# Side chains at the interface of a minibinder and a Streptomyces protein

The target is a nuclear transport factor 2 family protein from Streptomyces.

Target sequence: MSTTATTPAELYVEVQNFYARQVRLQNDGRTEEWAATFTEDGRLKHEPDDAVVHRVGKGTFLGRAELATTMRGLHKKLTDAQIQQRHLYTMLTVEPRDDGTIETSYYSLVFRIKPGQKPAPEVSCPTHDVLVRGKGGNLLVRSRTITHDECA

Starting binder sequence: SGLQYFVDKFKSLKAEVEAVIARAEELVKEGELVPEPDAEGDRLLKAIQETKDEALKLGSLSPEERKELQKAYLEASNAHDRFLFRFIVPPF

Folding the sequences together gives this model.
């Protein structure tokens, strides 16, 4: 059955297309749709644990609803400042696991886009995801870990 | 002149933002929480935007004068953006 297309190249393309869609949702402020790319109980964690506490109050976010609420608030801050964030994922690696999950690693590059100015890089964060397949075979993020090298 | 008033005001706002950033960095280095970073960011942004709105009421600016005013505004705005990304908005 072709739904078990398991070649490394086919999986890599599928994961790339998933991230392309996901970052577009995030960049465009479609926060509920972005959160829906996580599992219902999806986890997003910043490392070290205290890297972002001074910004968002905690380092770990649990569940699609909390992710949507947090991102909606952050997107409003950006819109108020006339900033578009542009996330780019690069240097992607994709490793299927025996339990059916897919582990990925990439650099999340974030640029600040503002009228009349050159794009400015804001962060480069090594990021590790655990992806799973939902009922229709679609990819979802179960776990995301974002590493903040500059915070140690 | 009206132009110089607003240029100076943007420079003063930039300096205020830079002082807020410096204090916030000191707190983070000491392991302390930055108090009310969202409210502080909103306050700084509002001050810059209100100054821009008032500056837009200036008439009869040459292209060179408009460029000078825009530069001062952008420098204050960019300082605020540094505060925003450092103390309010992380990547997700």
């Amino acid at each position: 059955m072709s739904t078990t297309a398991t070649t490394p190249a086919e999986l890599y393309v599928e994961v790339q297309n998933f991230y392309a869609r996901q970052v577009r949702l995030q960049n465009d402020g479609r926060t509920e749709e972005w959160a829906a790319t996580f599992t219902e109980d999806g986890r997003l964690k910043h490392e070290p644990d205290d890297a972002v506490v001074h910004r968002v109050g905690k380092g770990t976010f649990l569940g699609r609803a909390e992710l949507a609420t947090t991102m909606r608030g952050l997107h409003k801050k950006l819109t108020d400042a006339q900033i578009q964030q542009r996330h780019l994922y690069t240097m992607l690696t994709v490793e299927p696991r025996d339990d059916g999950t897919i582990e990925t690693s990439y650099y999340s590059l974030v640029f600040r886009i503002k009228p009349g100015q050159k794009p400015a890089p804001e962060v480069s964060c090594p990021t590790h995801d655990v992806l799973v397949r939902g009922k229709g075979g679609n990819l979802l993020v179960r776990s995301r870990t974002i590493t903040h090298d500059e915070c140690a | 002149s009206g132009l110089q008033y607003f240029v100076d005001k943007f420079k003063s706002l930039k300096a205020e933002v830079e002082a807020v950033i410096a204090r916030a960095e000191e707190l983070v280095k000491e392991g302390e929480l930055v108090p009310e970073p969202d409210a502080e960011g909103d306050r700084l942004l509002k001050a810059i935007q209100e100054t821009k709105d008032e500056a837009l009421k200036l008439g009869s600016l040459s292209p060179e004068e408009r460029k000078e005013l825009q530069k001062a505004y952008l420098e204050a705005s960019n300082a605020h953006d540094r505060f925003l990304f450092r103390f309010i908005v992380p990547p997700f």

All structures and substitution effects here are computed predictions, not measurements.

## Helices 2 and 3

What happens with D to E at position 38, Y to I at 73 and N to F at 78? Binder D38 rests against target K77, Y73 grazes target Q82, and N78 hydrogen-bonds to target R112 and Q117.

Result: The variant comes out behind the starting design in the prediction. E38 keeps its contact, I73 has no steady partner, and F78 cannot make the old hydrogen bonds. Binder S77 also loses its bond to target K114, so weakened polar contacts may be responsible.

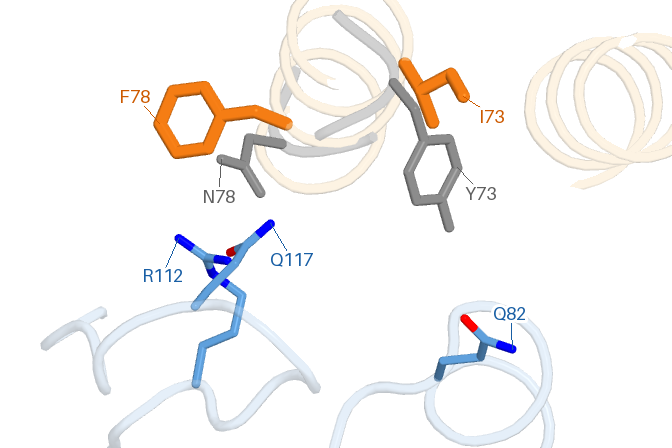
N to F at 78 and Y to I at 73 near target Q82, R112 and Q117, with old side chains gray, new ones orange and target residues blue. Throughout, dashed lines are the polar contacts of just the one model drawn; the discussion ignores those that don't recur across predictions.

How does the binder respond to D to H at position 81 and I to L at 88? D81 forms salt bridges with target R112 and K114, while I88 lightly touches target R55, V56, L74 and K77.

Result: The pair is expected to reduce affinity sharply, and the binder cannot be placed reliably. Losing a negative charge beside two positive side chains is a plausible cause, though L88 may contribute.

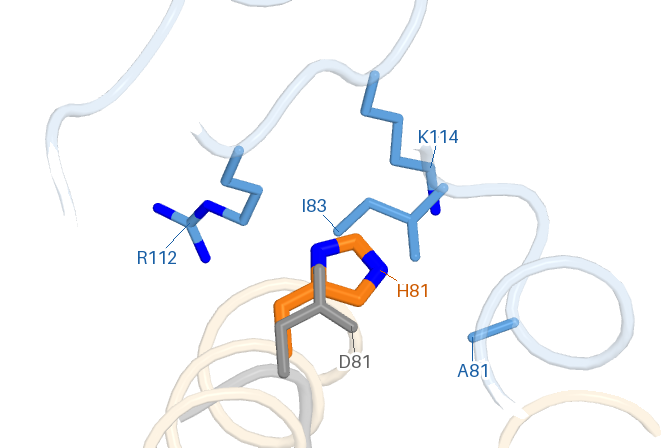
D to H at 81, with target A81, I83, R112 and K114.

## The end of helix 3 and the tail

What follows from R to K at position 86 and F to Y at 87? R86 hydrogen-bonds to target H54, and F87 lies against the same residue.

Result: This step comes out ahead in the prediction and becomes the current lead. K86 makes a backbone hydrogen bond with target R55, Y87 stays against H54, and binder V89 gains contact with target L74. The helix end may sit more snugly, but neither substitution can be credited alone.

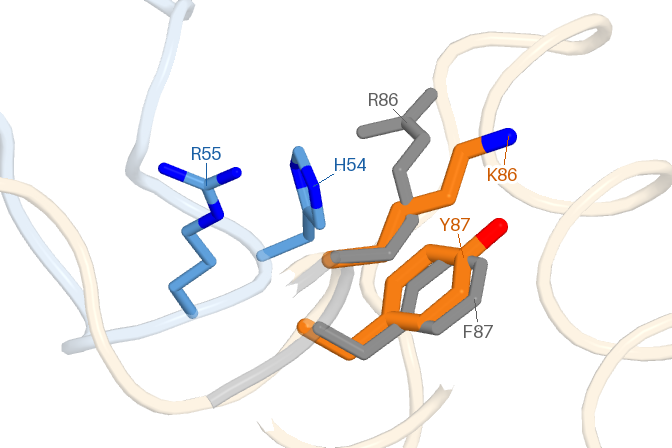
R to K at 86 and F to Y at 87, beside target H54 and R55.

What about V to I at position 28, D to E at 81 and F to E at 92? V28 brushes target H54, and D81 pairs with target R112 and K114. F92 occupies a largely hydrophobic pocket that includes target W34, L44, F61, L67, M71 and L74.

Result: Predicted affinity is about unchanged, and the current lead stays. I28 presses against H54, and E81 preserves both salt bridges. E92 leaves the pocket, hydrogen-bonding to target S108 and touching C125 and I146. These new contacts may offset the lost hydrophobic ones.

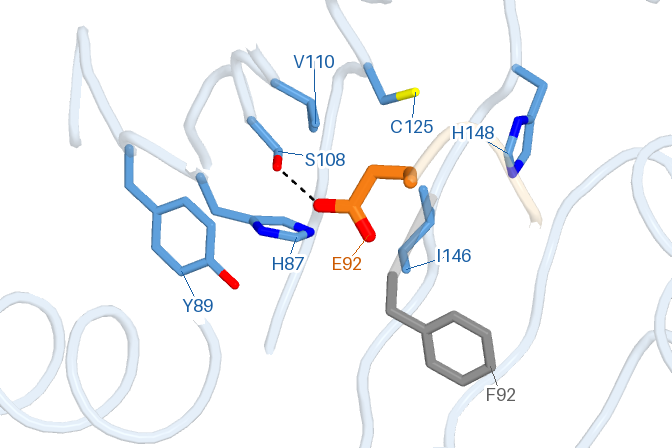
F to E at 92, with the old binder overlaid on the new pose, near target residues including S108, C125 and I146.

How do L to N at position 74 and P to F at 90 fare? Binder L74 only skims target Q117, while P90 contacts target H46, V52, R55, V56 and L74.

Result: They are expected to enhance affinity, and both enter the current lead. N74 remains peripheral. F90 gives up H46 but reaches target F61 and T70, suggesting that the larger ring fills hydrophobic space that proline leaves open, although it is not tested alone.

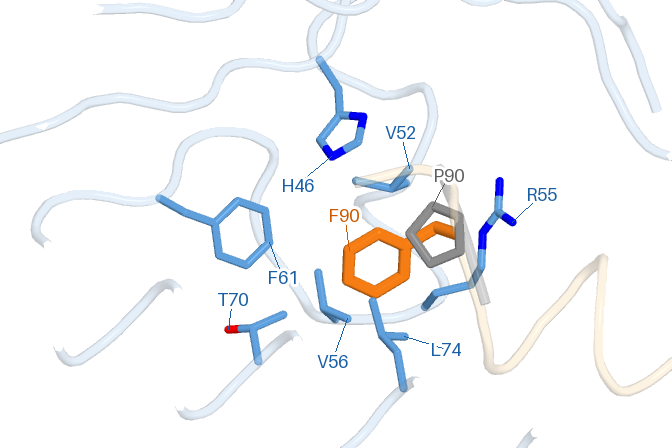
P to F at 90, among target H46, V52, R55, V56, F61, T70 and L74.

What is the effect of Q to E at position 49 and L to D at 84? Q49 sits at the edge of target D80 and Q82, and L84 makes light contact with target K77, A81 and I83.

Result: The design falls far behind the current lead in the prediction, with no dependable binding pose. E49 might repel target D80, and D84 might be costly to bury beside nonpolar side chains.

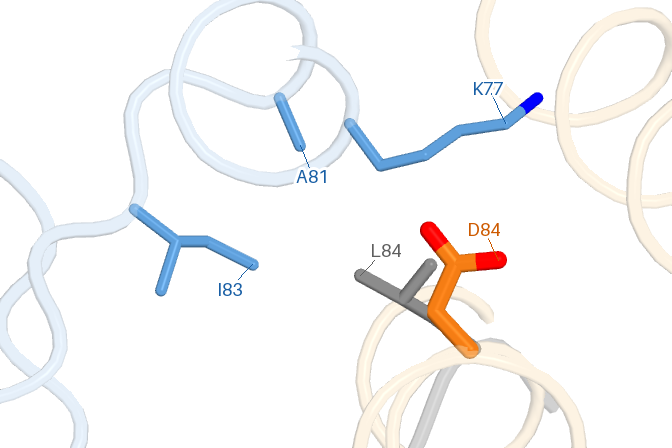
L to D at 84, near target K77, A81 and I83.

What happens with Y to W at position 87 and F to Y at 92? Y87 leans on target H54. F92 fills its pocket and makes a backbone hydrogen bond with target Q26.

Result: A drop in affinity is expected. W87 shifts from H54 to target R55. Y92 stays in the pocket and adds a backbone bond to target R144, but loses L67. The bulkier ring at 87 or the hydroxyl in hydrophobic surroundings could be responsible.

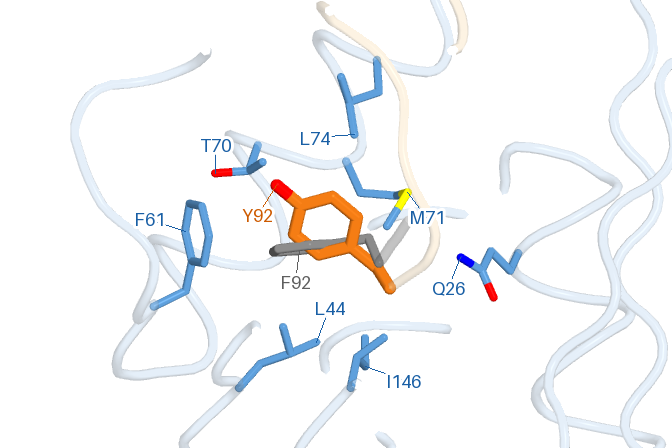
F to Y at 92, with target Q26, L44, F61, T70, M71, L74 and I146.

How does the interface take F to I at position 85 and V to F at 89? F85 spans target L78, I83, R112 and E122, and V89 touches target L74 and L78. Both make backbone hydrogen bonds with target R55.

Result: The pair comes out behind in the prediction. I85 retains only E122, F89 trades L78 for target Q85, and both backbone bonds disappear. Isoleucine probably cannot cover the surface that the ring does.

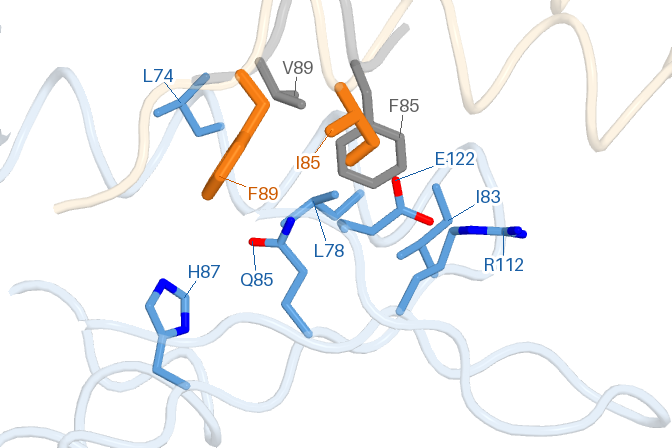
F to I at 85 and V to F at 89, with target residues including L74, L78, I83, Q85, R112 and E122.

What comes of N to D at position 78, F to P at 90 and F to P at 92? N78 now just reaches target Q117, while the two phenylalanines share the hydrophobic region around target F61, T70 and L74.

Result: Predicted affinity falls steeply. D78 hydrogen-bonds to Q117, but P90 touches only target H46 and V52, and P92 only M71. The two prolines likely leave much of the pocket empty and restrict the tail's shape.

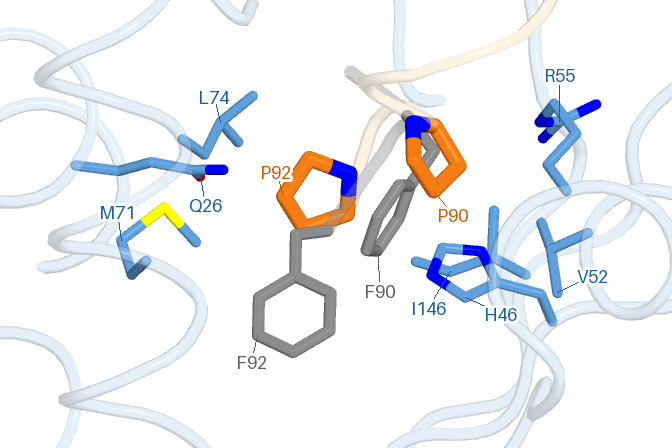
F to P at both 90 and 92, near target residues including H46, V52, M71 and L74.

## Around target H54, R55 and K77

What do V to L at position 28 and E to K at 32 do? V28 lies against target H54, and E32 is at that residue's fringe.

Result: They leave the design behind the current lead in the prediction. L28 extends to target R55, while K32 stays marginal. The contacts offer no clear explanation.

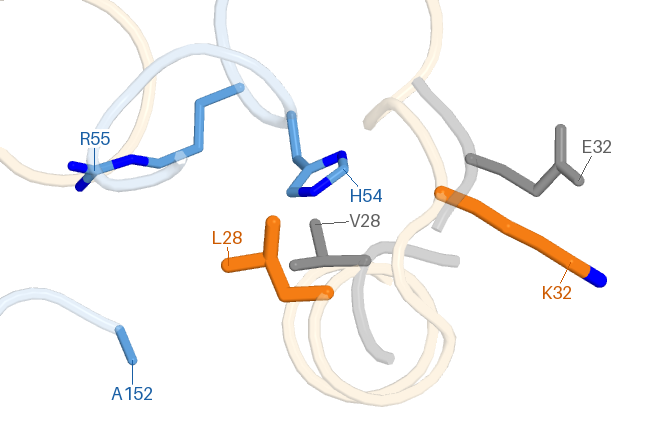
V to L at 28 and E to K at 32, with target H54, R55 and A152.

And L to F at position 33 with I to L at 88? L33 covers target V53 and H54, and I88 rests on target K77.

Result: This combination is expected to reduce affinity. Both new side chains keep the same partners, while binder D38 exchanges its backbone bond with K77 for a salt bridge. Why the design suffers is unclear.

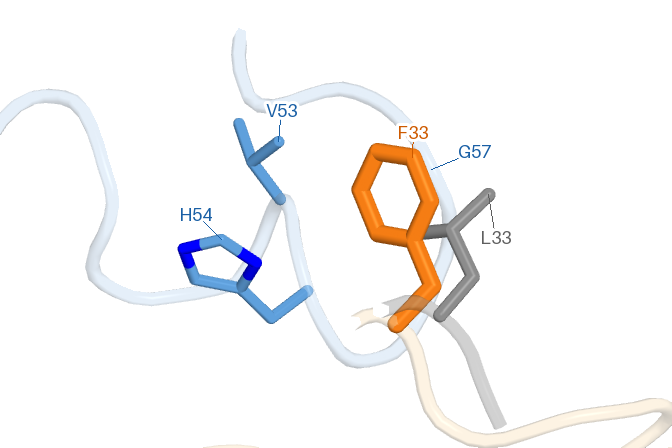
L to F at 33, beside target V53, H54 and G57.

How do Q to N at position 49 and K to R at 86 compare with the current lead? Q49 borders target D80 and Q82, and K86 makes backbone hydrogen bonds with target H54 and R55.

Result: They come out behind in the prediction. N49 only grazes D80. R86 loses both bonds and brings its positive charge close to R55. Repulsion may contribute, which would fit the earlier gain when lysine replaced arginine, though both steps include another substitution.

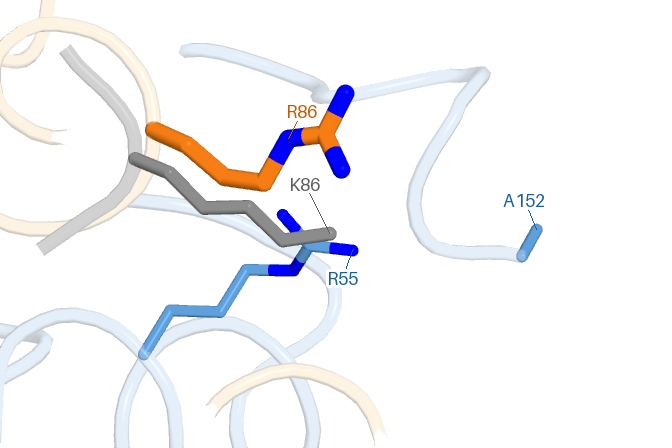
K to R at 86, near target R55 and A152.

What happens with V to A at position 34 and F to Y at 85? V34 skims target H54. F85 contacts target L78, I83, R112 and E122 and has a backbone bond with R55.

Result: The variant is predicted to bind less well. A34 has no steady contact, and Y85 keeps the ring's four partners but loses the backbone bond. Since I85 also lost it, phenylalanine may position the backbone best, though A34 could share the cost.

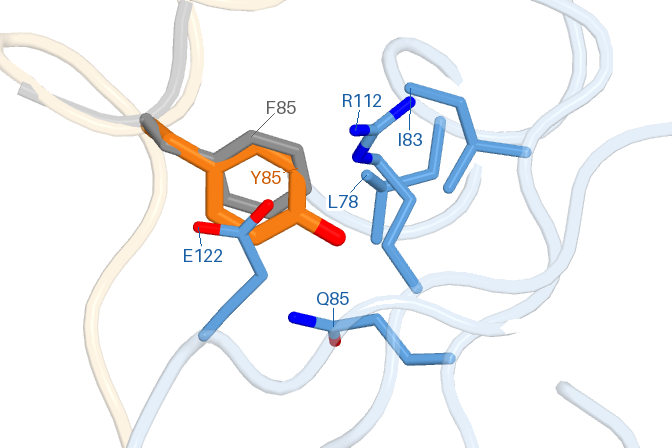
F to Y at 85, with target L78, I83, Q85, R112 and E122.

What about D to W at position 38, K to W at 86 and I to W at 88? D38 and I88 touch target K77, D38 through a backbone hydrogen bond too, while K86 bonds with target H54 and R55.

Result: A large loss of affinity is expected. W38 stays against K77 without the bond, W86 has no steady partner, and W88 moves to target R55 and L74. Binder F85, F90 and F92 each lose a hydrophobic contact, suggesting that the added bulk unseats the binder.

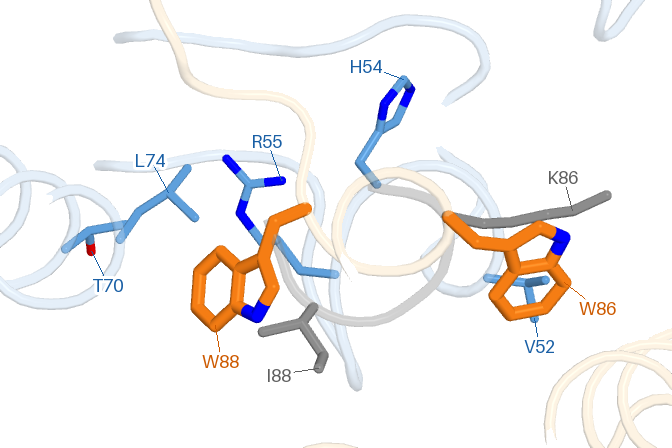
I to W at 88 and K to W at 86, with the old binder overlaid on the new pose, near target V52, H54, R55, T70 and L74.

## The tail and outlying positions

What follows from E to K at position 32, K to Q at 52 and F to I at 92? E32 brushes target H54, K52 has no steady partner, and F92 sits in the pocket with its backbone bond to target Q26.

Result: The design comes out ahead in the prediction, and all three substitutions join the current lead. K32 and Q52 add no contacts. I92 loses target Q26, F61 and M71 but keeps W34, L44, L67, T70 and L74. Binder P91 gains a backbone bond with target H46 and contact with I146. The smaller side chain may let the tail settle better, though its effect is not isolated.

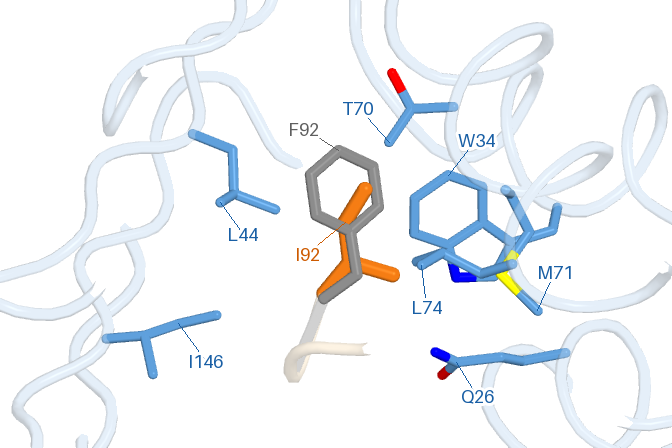
F to I at 92, among target Q26, W34, L44, T70, M71, L74 and I146.

How do V to T at position 17 and F to P at 90 fare? V17 makes no steady contact with the target, while F90 touches target V52, V56, F61, T70 and L74.

Result: Affinity is expected to fall sharply, and no reliable pose emerges. Proline worked at 90 in the starting design, so the ring may matter more now that position 92 is smaller. T17 could also disturb the binder's fold.

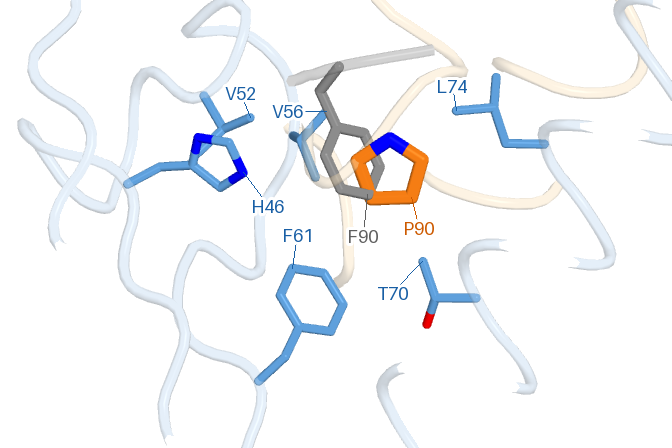
F to P at 90, with target H46, V52, V56, F61, T70 and L74.

## What the target wants from a binder

The best design overall carries K32, Q52, N74, K86, Y87, F90 and I92. It comes out far ahead of the starting design in the prediction, with a confidently modelled interface.

Final binder sequence: SGLQYFVDKFKSLKAEVEAVIARAEELVKEGKLVPEPDAEGDRLLKAIQETQDEALKLGSLSPEERKELQKAYNEASNAHDRFLFKYIVFPI

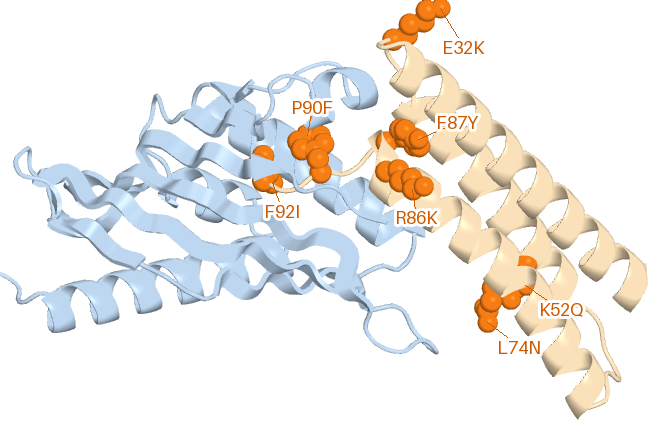
The whole final complex, with the target pale blue, the binder pale orange and side chains that differ from the start as orange spheres.

The predictions favor a hydrophobic tail: F90 against target V52, V56 and F61, I92 toward W34, L44 and L67, and V89 and P91 alongside. On helix 3, they favor phenylalanine at 85 over target L78 and I83, lysine at 86 for a backbone bond with R55, and an acidic residue at 81 near R112 and K114. Polar residues at binder positions 77 and 78 supply hydrogen bonds, while binder D38, D42 and I88 gather around target K77.

They disfavor returning to proline at 90, removing the charge at 81, adding acids at 49 and 84, and crowding 38, 86 and 88 with tryptophan. Every step combines substitutions, so these preferences for individual positions remain inferences.